Engineer: The surface this antibody Fv covers on 50S ribosomal protein L14e is mostly helical, with a short piece of strand and some loop residues alongside.

The target sequence is: MLEPGRVVLKIAGREAGKYAVIVDTVKDNFVLITGPKSITGVKRRKCNIDHIEPTEHKFDVKQDVDDSSLENIWKSSGLIEKLEIKVPIKREFKKKEPVEKKKK

The starting Fv is: VH: QITLKESGPTLVKPTQTLTLTCSFSGFSTKELGIHVGWIRQPPGKALEWLALIYNLGGDDHTTSLKTRLTISKDTSKNQVVLTMTNMDPVDTATYYCARYRFNISSNTLIIDIWGQGTTVTVSS VL: ELVLTQPPSVSAAPGQKVTISCSGSSSNFDNFYISWYQQLPGTAPKLLIYDNNKRASGIPDRFSGSKSGTSATLGITGLQTGDEADYYCGTWDVSLGVFVFGGGTELTVL

Computed backbone of the complex, before any changes:
Amino acid sequence: MLEPGRVVLKIAGREAGKYAVIVDTVKDNFVLITGPKSITGVKRRKCNIDHIEPTEHKFDVKQDVDDSSLENIWKSSGLIEKLEIKVPIKREFKKKEPVEKKKK
Amino acid sequence: QITLKESGPTLVKPTQTLTLTCSFSGFSTKELGIHVGWIRQPPGKALEWLALIYNLGGDDHTTSLKTRLTISKDTSKNQVVLTMTNMDPVDTATYYCARYRFNISSNTLIIDIWGQGTTVTVSS
Amino acid sequence: ELVLTQPPSVSAAPGQKVTISCSGSSSNFDNFYISWYQQLPGTAPKLLIYDNNKRASGIPDRFSGSKSGTSATLGITGLQTGDEADYYCGTWDVSLGVFVFGGGTELTVL
Repeated sequence: MLEPGRVVLKIAGREAGKYAVIVDTVKDNFVLITGPKSITGVKRRKCNIDHIEPTEHKFDVKQDVDDSSLENIWKSSGLIEKLEIKVPIKREFKKKEPVEKKKK
Repeated sequence: QITLKESGPTLVKPTQTLTLTCSFSGFSTKELGIHVGWIRQPPGKALEWLALIYNLGGDDHTTSLKTRLTISKDTSKNQVVLTMTNMDPVDTATYYCARYRFNISSNTLIIDIWGQGTTVTVSS
Repeated sequence: ELVLTQPPSVSAAPGQKVTISCSGSSSNFDNFYISWYQQLPGTAPKLLIYDNNKRASGIPDRFSGSKSGTSATLGITGLQTGDEADYYCGTWDVSLGVFVFGGGTELTVL
């Protein structure tokens, strides 16, 4: 069922092959999805239901759940490994690191 | 039977780095929704959550100690290692390793099995 | 970050009922699922209650949990001297990825 919390597979468009989570329903055959980008590479966006396929997996979340909560649910559920999701990595060091880390 | 056992030094000096190993049996961190983490308890004080490591090797830490804590795992040895830098006498505590289970019906983590704990004293 | 507040101590006589409260500092406390842990003197904690009101395996039904929108409660009926312990509430803050404990409540059975 295409409902909030449902894990879906994108089957069309440039994000085809990536997983996402439905976070809201919208009119006219659209849903709001997010990977989130930090986990699956899919940004929070409106998506046509003809471009997704539901999986058996569903997170019990409220409508409009935020990306940071979904990230933590993904990490703790074990589904990243089960679904063989390639988490975007590296790039995380950037900047913001206060400093203390005395360049040594 | 599921067990977790902490090992490491019981006495460290201020500024030294503490390394604790959790050896566990009866489960694997490859199991879905099963993770391992650390909690400490200073003498006579409340429990304080420290960190956990997820089955994919990502981790989370208590914000107040984020820069001092590192957690890692060796799945082939059923071990999780906590490293805490720059030890101070206020870090004297019993350190517990524990198993975390994700409960899909509530999207939360539950600490369902605890090790016996190891007491670490930080003194000069 | 969420703070869980518990009374420092409670006491009651054997055979009686006691309740231990756990209140949250956040207006969205209703969204958290509370677990309860028992720590007998000199031992590691163990899980008593999860998901607000579900007993862990092997926990007798005289231990119960409940939660309203502003606080959670651990109830213990038929108190026994072996129930004398410290009790902690805890929850995982899914938005921050951290686990939080209450300050603990010392139960004395007089």

How should I read the comparisons?

Analyst: The structures are computed rather than measured, so every effect on binding is a prediction too. HC and LC mark the binder's heavy and light chains, each numbered sequentially rather than by an antibody scheme. Each round is compared with the template, the best design so far.

Engineer: Round 1 is HC F102Y, in CDR-H3. What happens?

Analyst: Computed binding goes down. The phenylalanine rests against target I73, S76 and S77, whereas the tyrosine variant has no reliable placement. The added hydroxyl may be hard to accommodate against this helix.

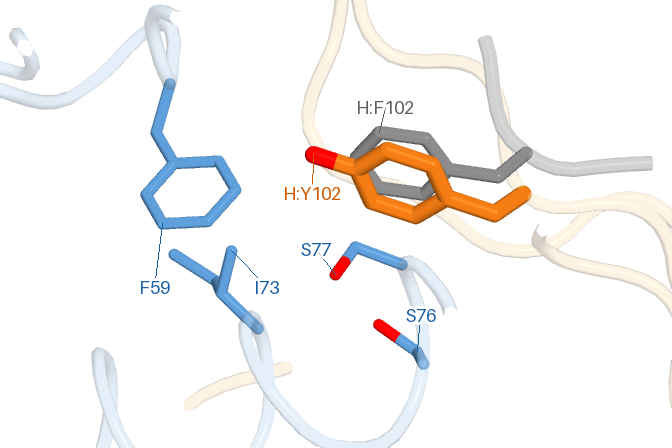
HC F102Y near target F59, I73, S76 and S77, with the old side chain gray, the new one orange and target residues blue. Only one of the repeated predictions is pictured each time, with dashes for its possible hydrogen bonds; only those that persist from model to model count as bonds in the text.

Engineer: And HC F102Q, at the same position?

Analyst: A predicted loss, so phenylalanine stays. No dependable pose replaces its packing on target I73, S76 and S77. A flexible polar amide is probably a poor substitute for a flat, nonpolar ring.

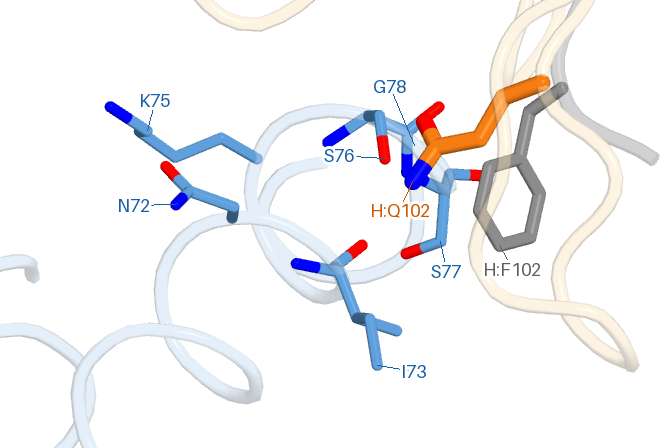
HC F102Q laid onto the template's pose, beside target N72, I73 and K75 through G78.

Engineer: What does HC I104F do, further along CDR-H3?

Analyst: The modelled interface improves, and the edit enters the template. Isoleucine only grazes target K58 and D60, while phenylalanine lies against target F59, S77 and L79. The larger ring seems to reach a hydrophobic patch that isoleucine misses. Other contacts shift too: HC L32 picks up target L79, and LC W92 leaves target N72 and S76.

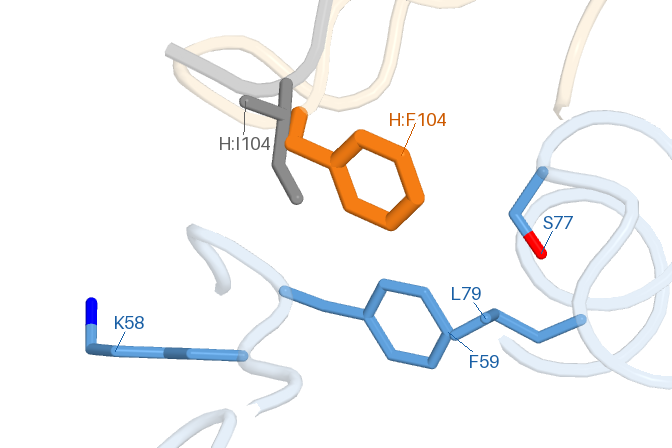
HC I104F with target K58, F59, S77 and L79.

Engineer: Round 4 is HC H61E, in CDR-H2. How does it fare?

Analyst: The prediction is essentially level, and the template keeps histidine. Neither residue holds a lasting contact with the target, so the new charge apparently has no partner.

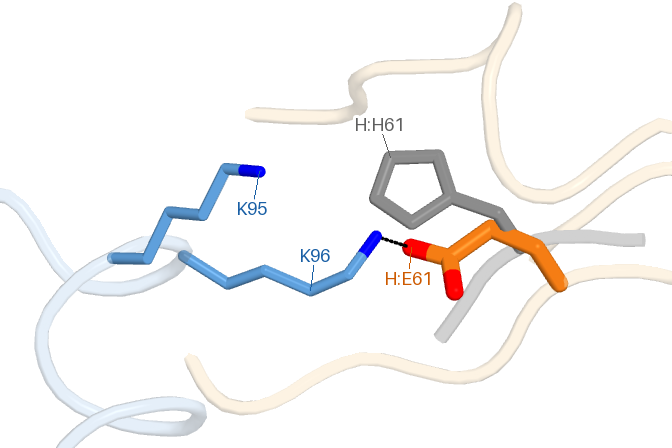
HC H61E with target K95 and K96.

Engineer: What about HC G33L/L56R, spanning CDR-H1 and CDR-H2?

Analyst: The pair comes out ahead in the prediction, and both edits carry forward. At HC 33, glycine's backbone-to-backbone hydrogen bond with target S77 gives way to leucine packing on that serine. At HC 56, leucine touches target I80 and E81, while arginine here touches only E81. Added packing or a positive charge near the glutamate could help, but this round cannot separate them.

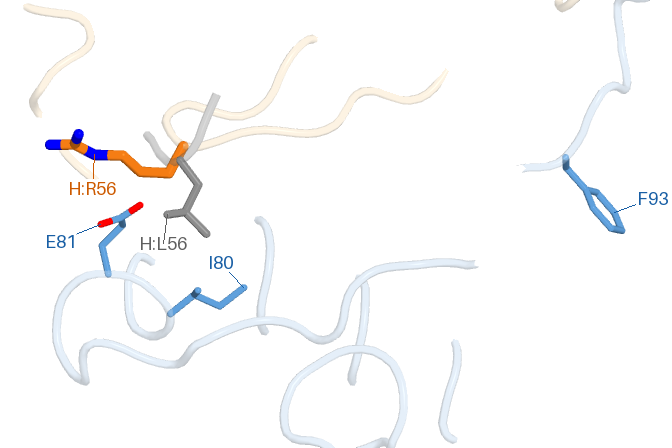
HC L56R with target I80, E81 and F93.

Engineer: Does LC L96Q, in CDR-L3, change anything?

Analyst: Computed binding holds about steady, so leucine remains. Both side chains merely brush target N72, which suggests that polarity matters little at this edge.

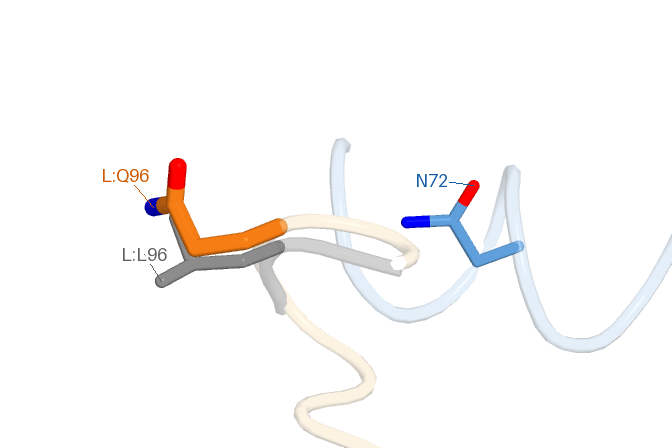
LC L96Q beside target N72.

Engineer: Round 7 puts HC S105W into CDR-H3. What is the result?

Analyst: A large predicted loss, and the edit is dropped. Serine makes only glancing contact with target D60, and the tryptophan variant cannot be placed with confidence. The bulky ring may crowd the interface or distort the loop carrying HC F102 and F104.

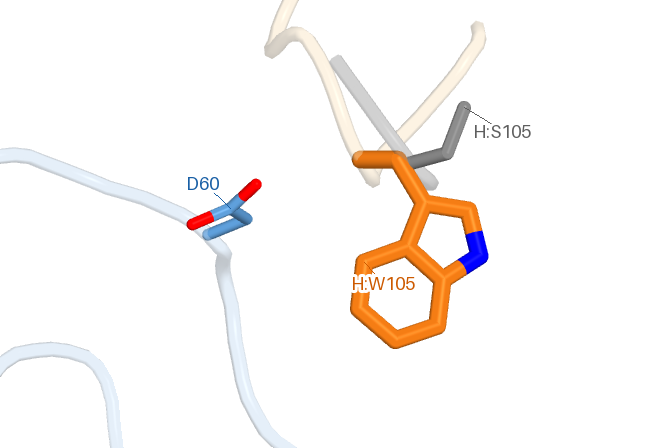
HC S105W laid onto the template's pose, near target D60.

Engineer: And HC H35A, in CDR-H1?

Analyst: The modelled interface deteriorates sharply, so histidine stays. It presses against target S76 and hydrogen-bonds to its backbone, whereas the alanine variant has no trustworthy pose. A methyl group offers neither that bond nor that reach, which plausibly accounts for the loss.

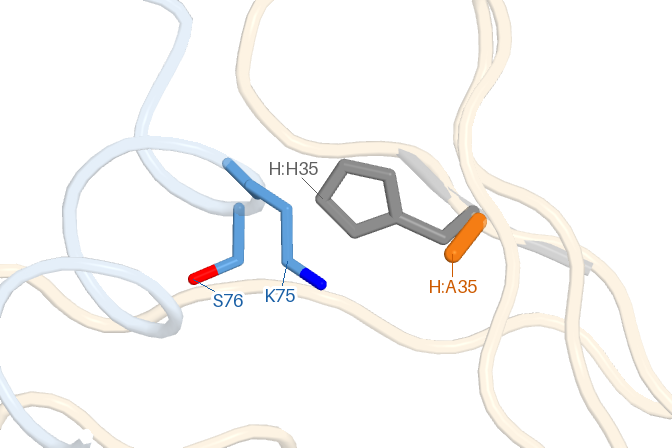
HC H35A laid onto the template's pose, with target K75 and S76.

Engineer: How does HC Y54R/R56W, both in CDR-H2, compare?

Analyst: It comes out behind in the prediction and is set aside. HC Y54 lies against target K75 and S76; arginine keeps K75 and bonds to its backbone, but gives up S76. Tryptophan at HC 56 extends the packing from target E81 to K75 and I80, and adds a backbone hydrogen bond to E81. LC N31 loses target K62. The new contacts apparently fail to repay what is removed, though neither edit can be blamed alone.

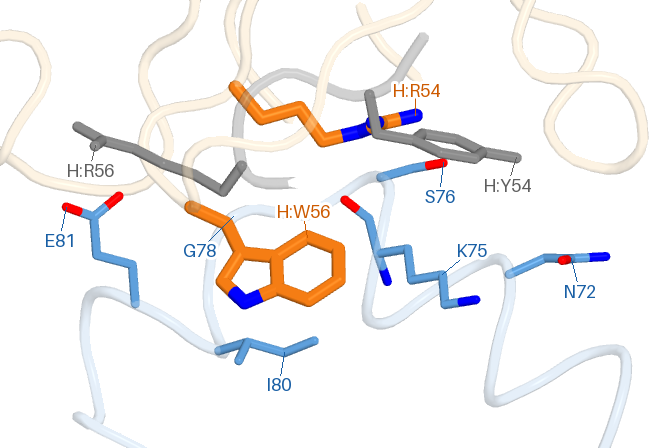
HC Y54R/R56W with target N72, K75, S76, G78, I80 and E81.

Engineer: Round 10 is HC N107S, in CDR-H3. Where does it land?

Analyst: Computed binding goes up substantially, and serine joins the template. Both residues hydrogen-bond to the backbone of target D60 and touch target I73, but serine also packs against that aspartate. LC Y33 gains a hydrogen bond to target D60, and LC S95 a backbone hydrogen bond to target S69. The shorter side chain may let both chains settle closer.

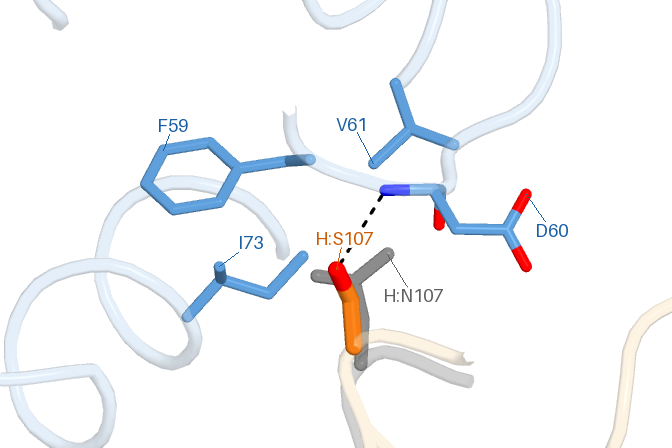
HC N107S with target F59, D60, V61 and I73.

Engineer: What about HC Y54Q/LC V94F, pairing CDR-H2 with CDR-L3?

Analyst: That gives a predicted loss, and neither edit is kept. Glutamine hydrogen-bonds to target S76 but lacks tyrosine's packing on target K75. That lysine also loses its contact with HC R56 and its salt bridge with HC D60, while HC L33 leaves target S77. At LC 94, phenylalanine repeats valine's contacts with target S69, N72 and I73. This points toward the HC edit without isolating it.

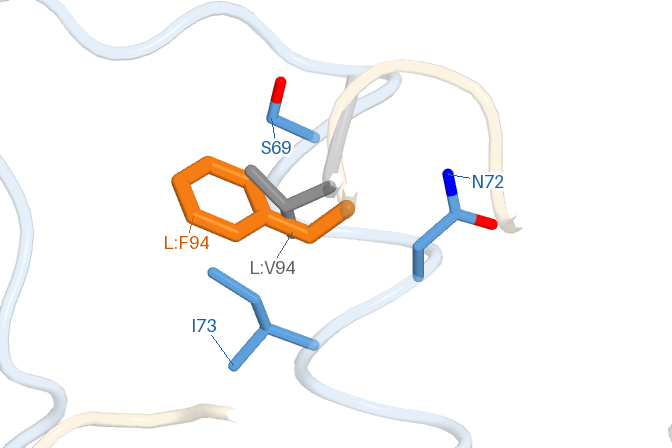
LC V94F with target S69, N72 and I73.

Engineer: And LC S95H, also in CDR-L3?

Analyst: There is no clear predicted change, so serine stays. It makes backbone hydrogen bonds to target S68 and S69; histidine makes them to S68 and N72 and adds a hydrogen bond to target D66. If exposed, that extra bond may simply replace one with water.

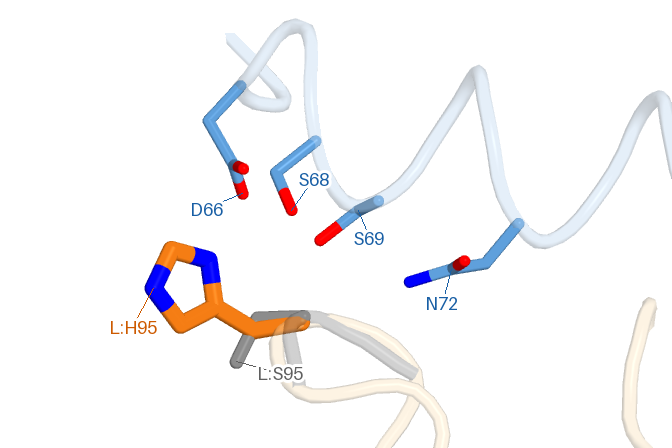
LC S95H with target D66, S68, S69 and N72.

Engineer: Round 13 is HC F102M. How does methionine do?

Analyst: It falls far behind in the prediction, leaving the template as it is. The ring's packing on target I73, S76 and S77 disappears, methionine finds no stable contact, and LC S95 loses its bond to target S69. Taken with tyrosine and glutamine, this suggests that the site needs both a ring's shape and a nonpolar tip.

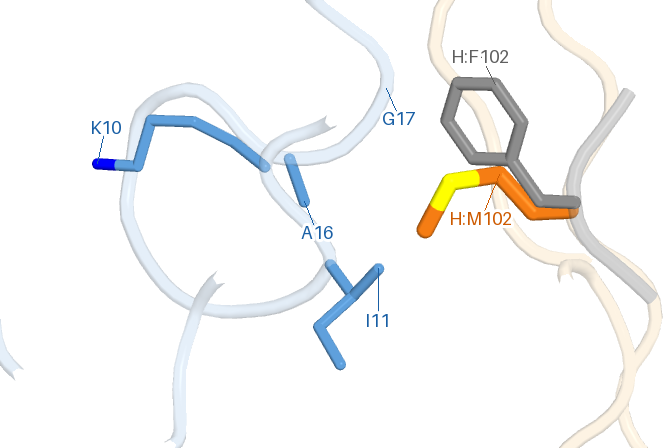
HC F102M with the template laid onto the variant's pose, showing target K10, I11, A16 and G17.

Engineer: What follows from HC L32I, in CDR-H1?

Analyst: The modelled interface deteriorates, and leucine is retained. It reaches target G78 and E81, whereas isoleucine reaches only G78, although LC W92 gains target S76. Branching nearer the backbone probably costs useful reach.

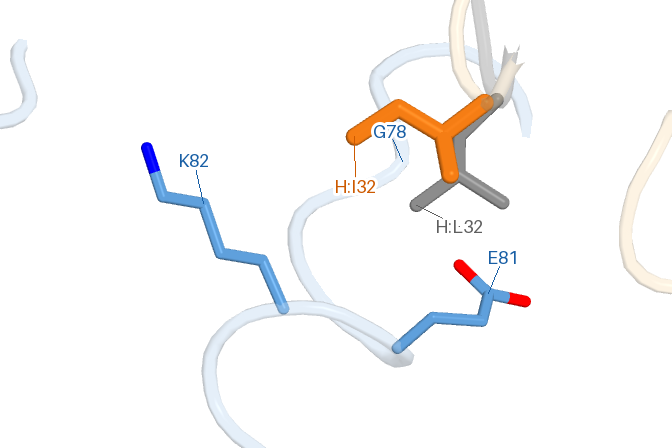
HC L32I with target G78, E81 and K82.

Engineer: How about two tyrosines, HC L33Y/R56Y?

Analyst: They roughly tie with the template in the prediction and are not adopted. At HC 33, leucine's packing on target S77 becomes a faint touch on S76 and S77. In the current template, HC R56 lies along target K75, I80 and E81 and forms a salt bridge with E81; tyrosine keeps only K75. HC L32 gains target K82 and LC W92 gains target S76, but LC S95 loses target S69. The contacts do not readily explain the tie.

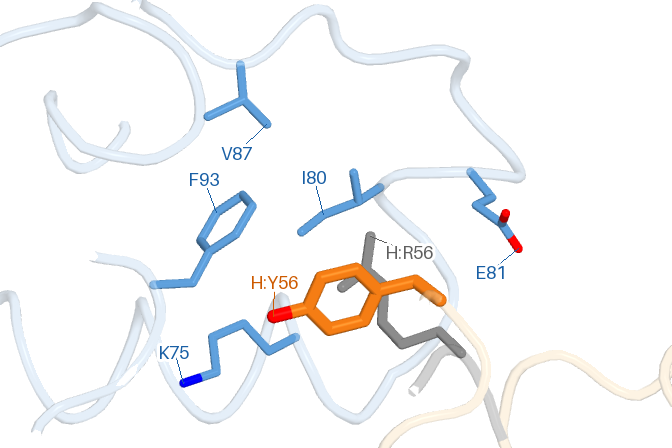
HC R56Y with target K75, I80, E81, V87 and F93.

Engineer: Round 16 is HC Y54D/R56V. What does that do?

Analyst: Computed binding goes down, so the template stands. Aspartate only skims target K75, where tyrosine covers K75 and S76. Valine touches just target E81, without arginine's salt bridge. The bridge from HC D60 to target K75 also goes, as does HC L33's contact with target S77. Shorter side chains and a more negative loop could both contribute.

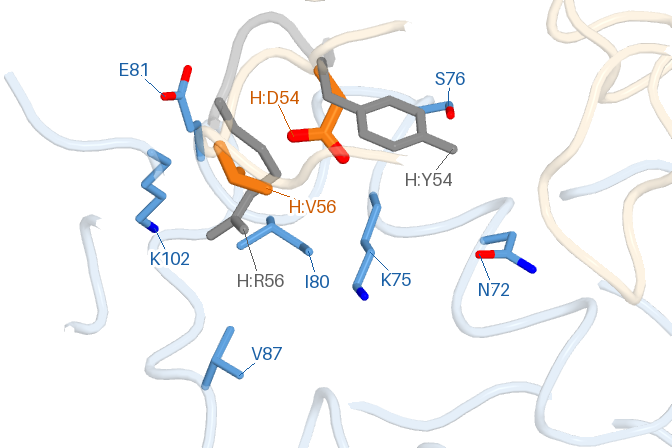
HC Y54D/R56V with target residues including K75, S76, I80 and E81.

Engineer: And LC S95Y?

Analyst: The modelled interface fares about the same, and serine remains. Tyrosine keeps the backbone bond to target S68, drops the one to S69 and leans on target D66, while LC D30 gains a salt bridge with target K62. These exchanges appear to balance.

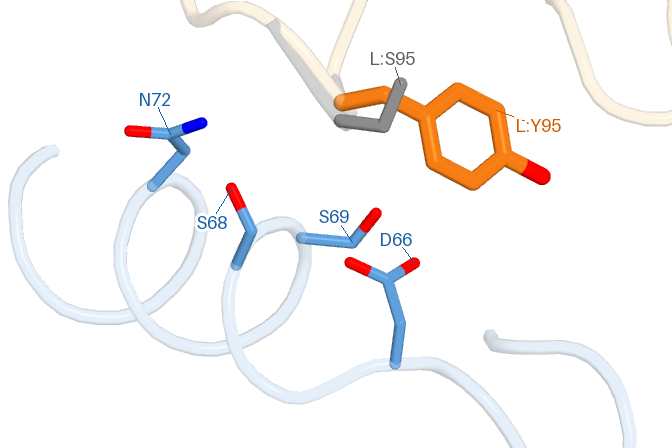
LC S95Y with target D66, S68, S69 and N72.

Engineer: What does HC R56L do on its own?

Analyst: It brings a predicted loss, so arginine stays. Leucine still meets target I80 and E81, but lacks the K75 contact and the E81 salt bridge. Arginine's length and charge therefore seem useful in this template, though the tie with two tyrosines suggests that the bridge is not essential in every setting.

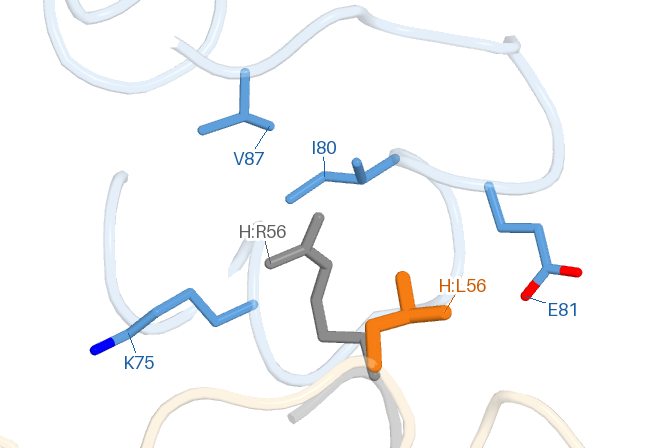
HC R56L with target K75, I80, E81 and V87.

Engineer: Which design ranks highest overall?

Analyst: The template carrying HC G33L/L56R/I104F/N107S, with LC unchanged. It comes out far ahead of the start in the prediction, and its interface is modelled with confidence.

Its sequence is: VH: QITLKESGPTLVKPTQTLTLTCSFSGFSTKELLIHVGWIRQPPGKALEWLALIYNRGGDDHTTSLKTRLTISKDTSKNQVVLTMTNMDPVDTATYYCARYRFNFSSSTLIIDIWGQGTTVTVSS VL: ELVLTQPPSVSAAPGQKVTISCSGSSSNFDNFYISWYQQLPGTAPKLLIYDNNKRASGIPDRFSGSKSGTSATLGITGLQTGDEADYYCGTWDVSLGVFVFGGGTELTVL

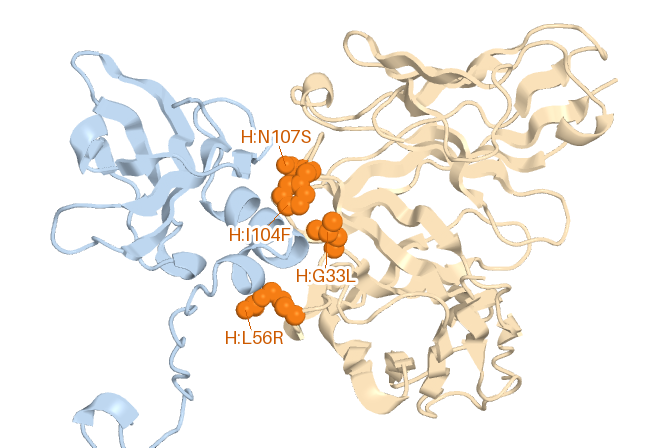
The whole final complex, with the target pale blue, the binder pale orange and side chains that differ from the start as orange spheres.

Engineer: So what does this target want from a binder?

Analyst: The predictions favor two nonpolar rings in CDR-H3: HC F102 against target I73, S76 and S77, and HC F104 against target F59, S77 and L79. They also favor a small serine at HC 107, bonded to the backbone of target D60, and histidine at HC 35, bonded to the backbone of target S76.

Around that core, they prefer leucine over isoleucine at HC 32, and a long, positive arginine over leucine at HC 56, beside target E81. Tyrosine at HC 54 looks worth keeping against target K75 and S76, although it, like HC L33, is only varied in pairs. HC 61, LC 95 and LC 96 tolerate the edits tried without a predicted gain. Above all, the predictions argue against replacing HC F102, even with tyrosine, trimming HC H35 to alanine, or putting tryptophan's bulk at HC 105.